Mutating a minibinder against a Rhodobacterales helix-turn-helix protein

The target is a helix-turn-helix domain-containing protein from Rhodobacterales, possibly a single domain of it.

Target sequence: MNKPANTDRARPFLDIAERIQWHRQIVGLTQKQYAQSILTKRSAFSLWEAGTHRLSLNGALAIHRKYGLTLDFLYLGDSDALPMTLRNAWLEDHPAYPVRAIQPDEIKHGGGDSRS

Starting binder sequence: SSEEENKEVLLKMSANELFRLLDWQRSDLHYLQAKGKASPEEVKKEQKKIDEAEELVVKLRKIPDSDKEEVKKLKEKIIKAIQEREKVIDKLQ

All structures and binding outcomes here are computational predictions, and none comes from a laboratory measurement.

Q: The starting binder is the current lead. Its Glu17 lies near the target's like-charged Asp72, and its Glu86 rests against target Leu57 and hydrogen-bonds to that residue's backbone. What is the predicted impact of Glu17Trp+Glu86Lys on binding?

A: Negative, most likely. The variant has no reliable docked position. Lysine cannot accept a hydrogen bond as glutamate does, which may matter, but either mutation could be responsible.

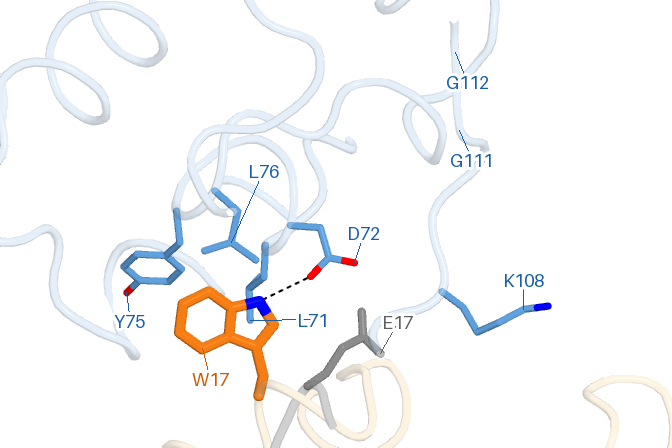
Glu17Trp near target Leu71, Asp72, Tyr75 and Leu76, with the old side chain gray, the new one orange and target residues blue. Here and below, any dashes link polar atoms that lie close in one sampled model; the description keeps to bonds found in a majority of the models.

Q: Binder Trp24, in helix 2, lies against target Arg54, Tyr75 and Leu76 and makes a backbone hydrogen bond with Arg54. What is the expected effect of Trp24Lys?

A: It is expected to enhance binding greatly, and this variant becomes the current lead. Lys24 keeps the Tyr75 and Leu76 contacts but leaves Arg54. The binder shifts: its Ile89 and Gln93 now engage Arg54, and its Arg20 forms a salt bridge with target Asp72. Replacing the bulky ring with a flexible chain probably allows a better overall fit.

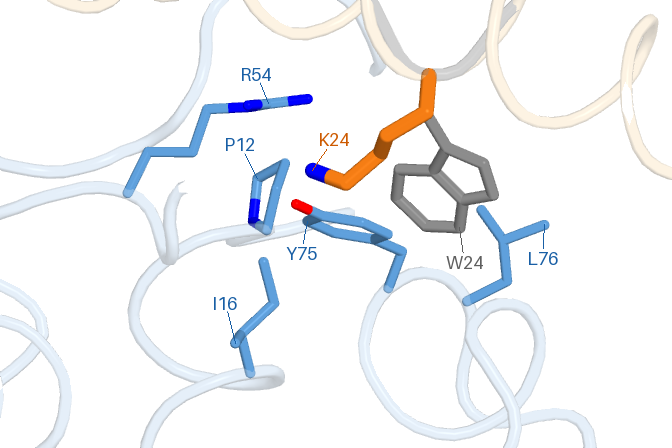
Trp24Lys with target Arg54, Tyr75 and Leu76, the old binder overlaid on the new pose.

Q: In helix 2, binder Ser27 has no lasting target contact, while Asp28 sits against target Arg54 in a salt bridge. Does Ser27Asp+Asp28Asn weaken or strengthen the modelled grip?

A: It weakens the modelled grip severely, and no dependable pose emerges. Asparagine has aspartate's shape without its charge, so the lost salt bridge is a plausible cause, though Ser27Asp may contribute.

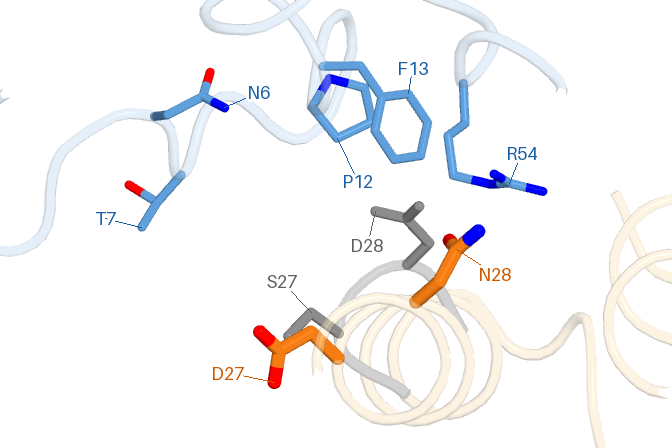
Ser27Asp+Asp28Asn near target Pro12, Phe13 and Arg54.

Q: In the current lead, Glu86 of helix 4 forms a salt bridge with target Arg54 as well as touching Leu57 and bonding to its backbone. Does Glu86Gln hurt predicted binding?

A: Yes, it is predicted to hurt badly, leaving the binder's placement uncertain. Glutamine is similar in size and can still hydrogen-bond, which suggests that the negative charge is what counts.

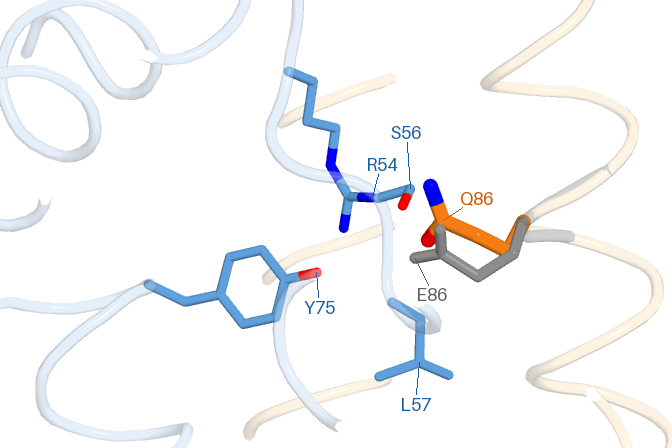
Glu86Gln overlaid on the earlier pose beside target Arg54, Ser56 and Leu57.

Q: With binder Glu86 linking target Arg54 and Leu57, how would you describe the predicted impact of Glu86Arg?

A: Negative, most likely. The binder docks differently, and Arg86 holds no consistent target contact. A positive side chain presumably cannot replace an acid beside Arg54, although the contacts do not explain why it fares less badly than glutamine.

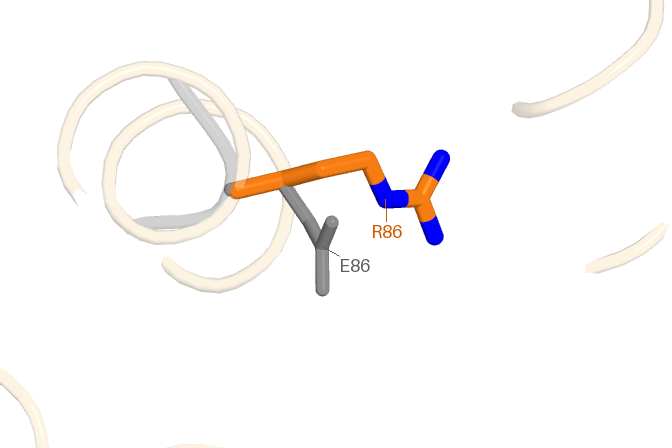
Glu86Arg with the old binder overlaid on the new pose and no target residue near enough to draw.

Q: Binder Asp28 pairs with target Arg54. The binder's terminal Gln93 touches target His53 and Arg54 and hydrogen-bonds to the Arg54 backbone. In short, what is expected of Asp28Ile+Gln93Leu?

A: It is expected to diminish binding sharply, with no trustworthy pose. Both mutations put hydrocarbon in place of polar groups around Arg54, probably a poor trade, but their effects cannot be separated.

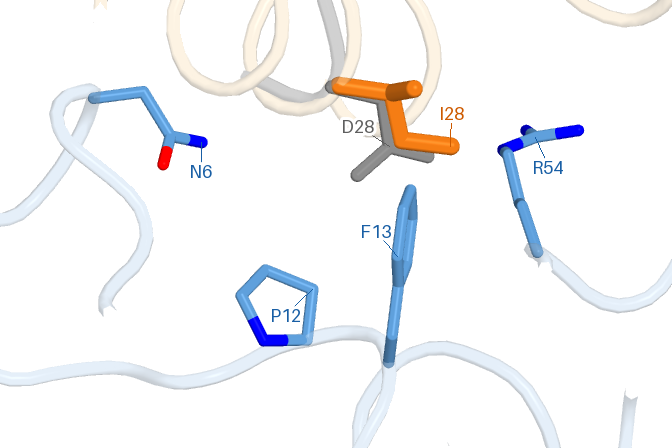
Asp28Ile overlaid on the earlier pose near target Pro12, Phe13 and Arg54.

Q: Binder Leu21, in helix 2, nestles against target Leu71 and Tyr75. Would Leu21Val loosen or tighten the predicted hold?

A: It loosens the predicted hold greatly, and the binder finds no convincing position. Valine is also hydrophobic, but it is shorter and less suited to a helix, so it may fail to reach this patch.

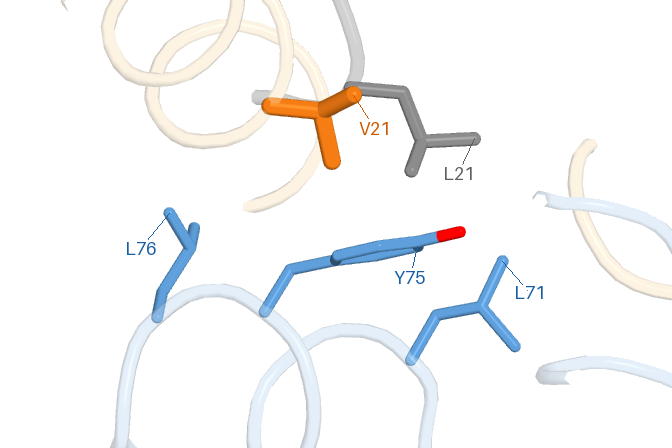
Leu21Val facing target Leu71, Tyr75 and Leu76.

Q: Binder Arg20, in helix 2, lies against target Asp72 and Leu76 and forms a salt bridge with Asp72. Is Arg20Lys predicted to hurt binding?

A: Yes, a large loss is predicted, and the docking becomes unreliable. The charge is preserved, so arginine's longer reach and its flat head, which can donate several hydrogen bonds, probably matter.

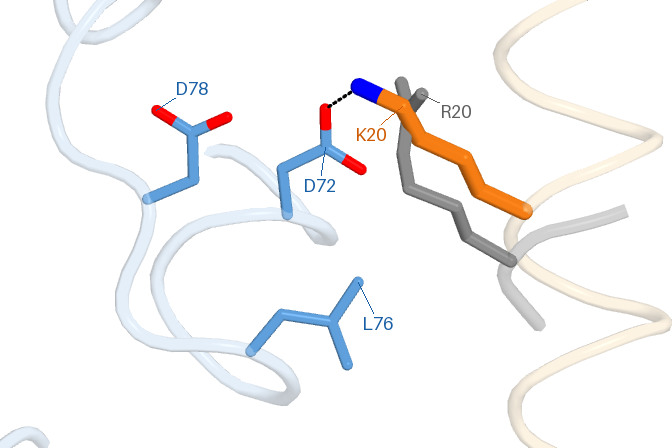
Arg20Lys beside target Asp72, Leu76 and Asp78.

Q: Binder Asp28 both touches target Arg54 and balances its charge. What impact is predicted for Asp28Tyr?

A: Strongly negative, most likely, with no settled pose. Aromatic rings can stack on arginine, but here that apparently cannot stand in for a compact acid.

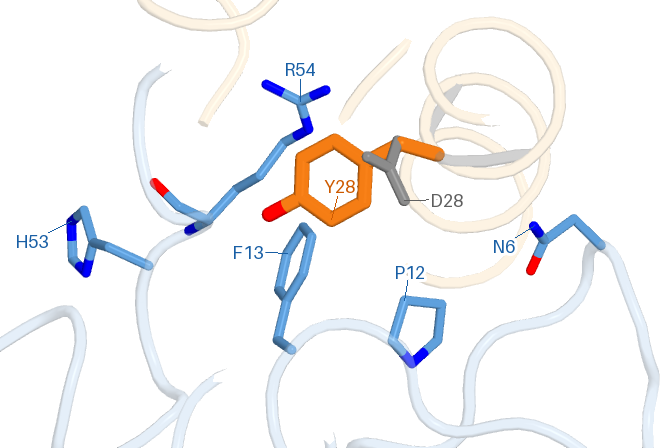
Asp28Tyr overlaid on the earlier pose near target Phe13, His53 and Arg54.

Q: Binder Glu5, in helix 1, rests on target Arg65 in a salt bridge, and binder Arg20 contacts target Asp72 and Leu76. What is the expected effect of Glu5Leu+Arg20Lys?

A: It is expected to diminish binding. The binder adopts another pose, in which Leu5 has no stable partner and Lys20 only grazes target Gln25 and Asp93. Losing both salt bridges may dislodge it. The drop is smaller than with Arg20Lys alone, but the changed pose makes it hard to judge Leu5 at the original site.

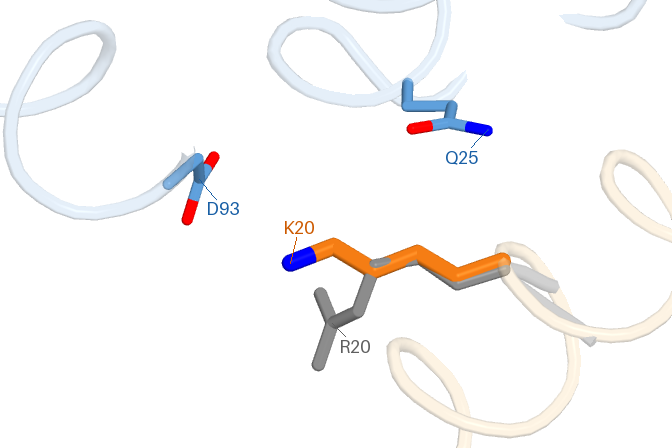
Arg20Lys near target Gln25 and Asp93, the old binder overlaid on the new pose.

Q: Binder Leu10, in helix 1, sits against target Leu61. Does Leu10Gln weaken or strengthen the computed grip?

A: It weakens the computed grip greatly, and no credible pose is found. A polar amide is probably a poor partner for leucine, which offers it no side-chain hydrogen bonds.

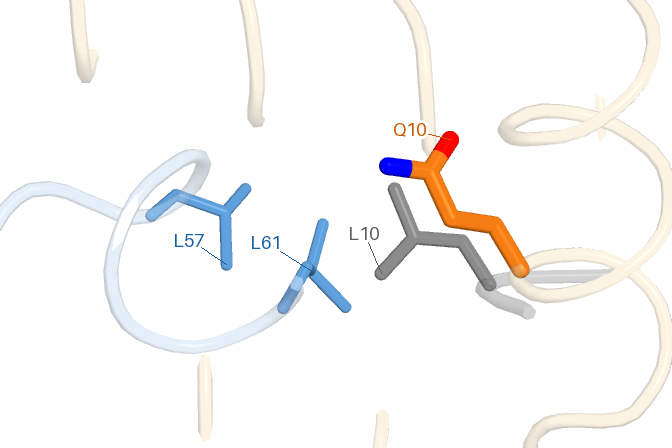
Leu10Gln overlaid on the earlier pose beside target Leu57 and Leu61.

Q: Binder Asp28 is salt-bridged to target Arg54. Does Asp28Thr hurt binding in the model?

A: Yes, predicted binding suffers heavily. The pose shifts, and Thr28 touches target Phe13 and Arg54 but makes no salt bridge. Every replacement tried here removes the charge, so contact alone appears insufficient.

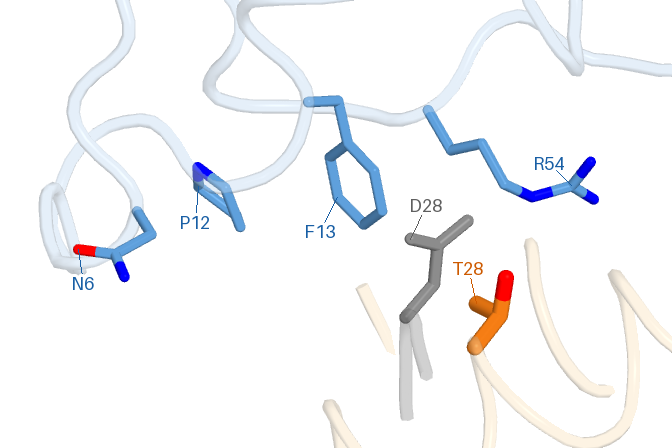
Asp28Thr near target Pro12, Phe13 and Arg54.

Q: Binder Leu10 makes a hydrophobic contact with target Leu61. How would you describe the predicted impact of Leu10Phe?

A: Very negative, most likely, and the binder's position is unresolved. Phenylalanine is hydrophobic, but its rigid ring may not fit. Taken with the glutamine result, this suggests that both shape and nonpolar character matter.

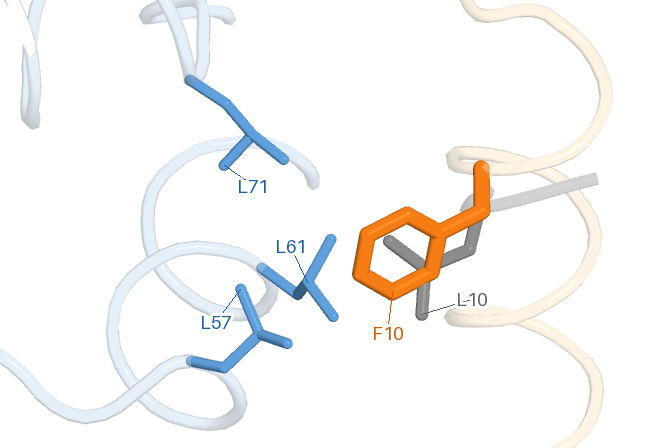
Leu10Phe facing target Leu57, Leu61 and Leu71.

Q: Binder Glu86 reaches both target Arg54 and the Leu57 backbone. Briefly, what is the expected effect of Glu86Asn?

A: It is expected to diminish binding greatly, with no reliable pose. Asparagine is shorter and neutral. Since glutamine also fares badly at full length, the missing charge is the likelier cause.

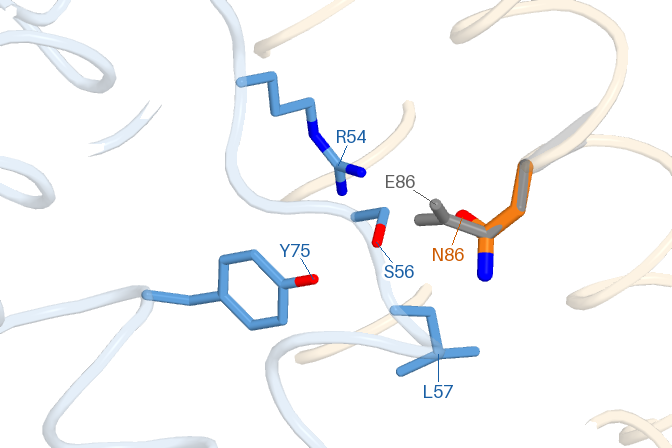
Glu86Asn overlaid on the earlier pose beside target Arg54, Ser56 and Leu57.

Q: Binder Ser2, in helix 1, just brushes target Arg65, and binder Ile82, in helix 4, just brushes target Leu57. Does Ser2Leu+Ile82Val weaken or strengthen the predicted grip?

A: It strengthens the predicted grip, and this variant becomes the current lead. Both new residues make the same faint contacts, while binder Glu5 stops packing against Arg65 but keeps its salt bridge. These contacts do not explain the gain, and neither mutation can be credited alone.

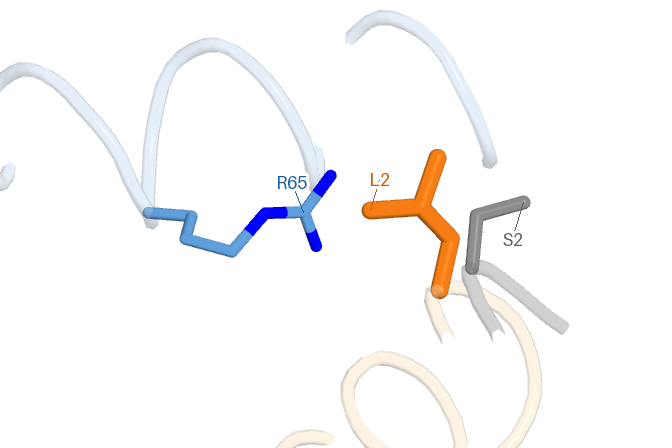
Ser2Leu beside target Arg65.

Q: Binder Glu17, in helix 2, still sits close to target Asp72, one negative charge beside another. Is Glu17Arg predicted to hurt binding?

A: Yes, it is predicted to hurt. Arg17 does form a salt bridge with Asp72, and binder Arg20 gains one with target Asp78. However, the pose shifts and binder Glu5 loses its bridge to target Arg65. The local gain seems to come at the expense of the fit elsewhere.

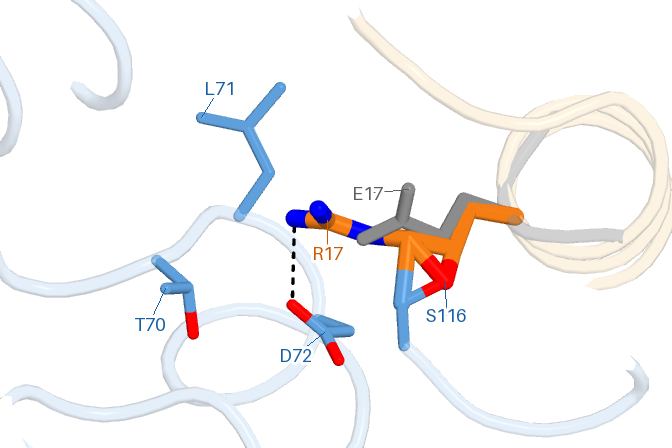
Glu17Arg near target Thr70, Leu71 and Asp72, the old binder overlaid on the new pose.

Q: Binder Glu3, in helix 1, has no regular target contact, and binder Glu17 neighbours target Asp72. What is the predicted impact of Glu3Lys+Glu17Arg?

A: Strongly negative, most likely. Lys3 also finds no steady partner. Arg17 bridges to target Asp72 and Asp78, binder Arg20 to Asp78, and binder Lys24 to target Asp15 while touching Ile16. Yet helix 1 loses three links: Glu5 to target Arg65, Asn6 to Asn58, and Leu10 to Leu61. The new salt bridges apparently cannot make up for these. Adding Glu3Lys deepens the loss seen with Glu17Arg alone, though no direct contact shows why.

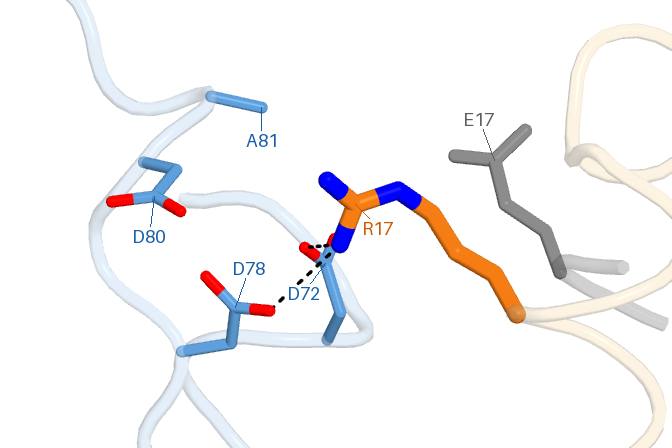
Glu17Arg with target Asp72, Asp78, Asp80 and Ala81.

The best design overall carries Ser2Leu+Trp24Lys+Ile82Val. It has a confidently modelled interface and is predicted to bind far better than the starting binder.

Final binder sequence: SLEEENKEVLLKMSANELFRLLDKQRSDLHYLQAKGKASPEEVKKEQKKIDEAEELVVKLRKIPDSDKEEVKKLKEKIIKAVQEREKVIDKLQ

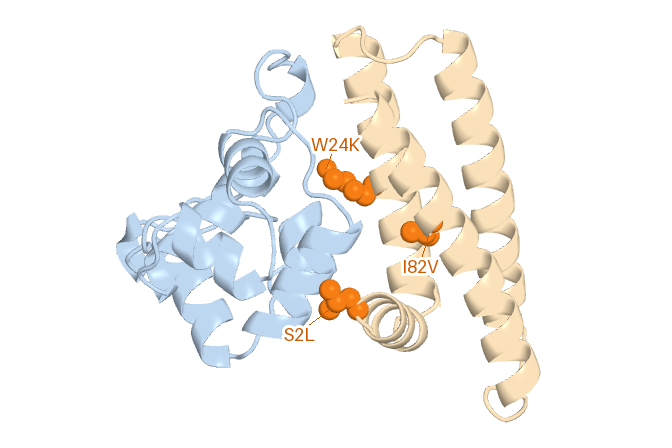
The final complex, with the target pale blue, the binder pale orange and the side chains that differ from the start as orange spheres.

The predictions favor a binder that surrounds the target's loop residue Arg54, with acids at binder positions 28 and 86 and support from Ile89 and Gln93. Glu86 also bonds to the backbone of target Leu57. Nearby, binder Tyr31 and Leu32 cover target Pro12 and Phe13, although these positions are untested.

On the target's helices, the predictions favor leucine at binder position 10 against Leu61, and at position 21 against Leu57 and Tyr75. They prefer arginine to lysine at position 20, opposite target Asp72, and lysine to tryptophan at position 24, over target Tyr75 and Leu76. Binder Glu5 and Asn6 add polar links from helix 1 to target Arg65 and Asn58.

The predictions weigh against neutralizing or reversing either acid beside Arg54, making binder Leu10 polar or aromatic, and shortening binder Leu21. They also disfavor arginine at binder position 17, where an attractive new salt bridge comes with lost contacts along helix 1.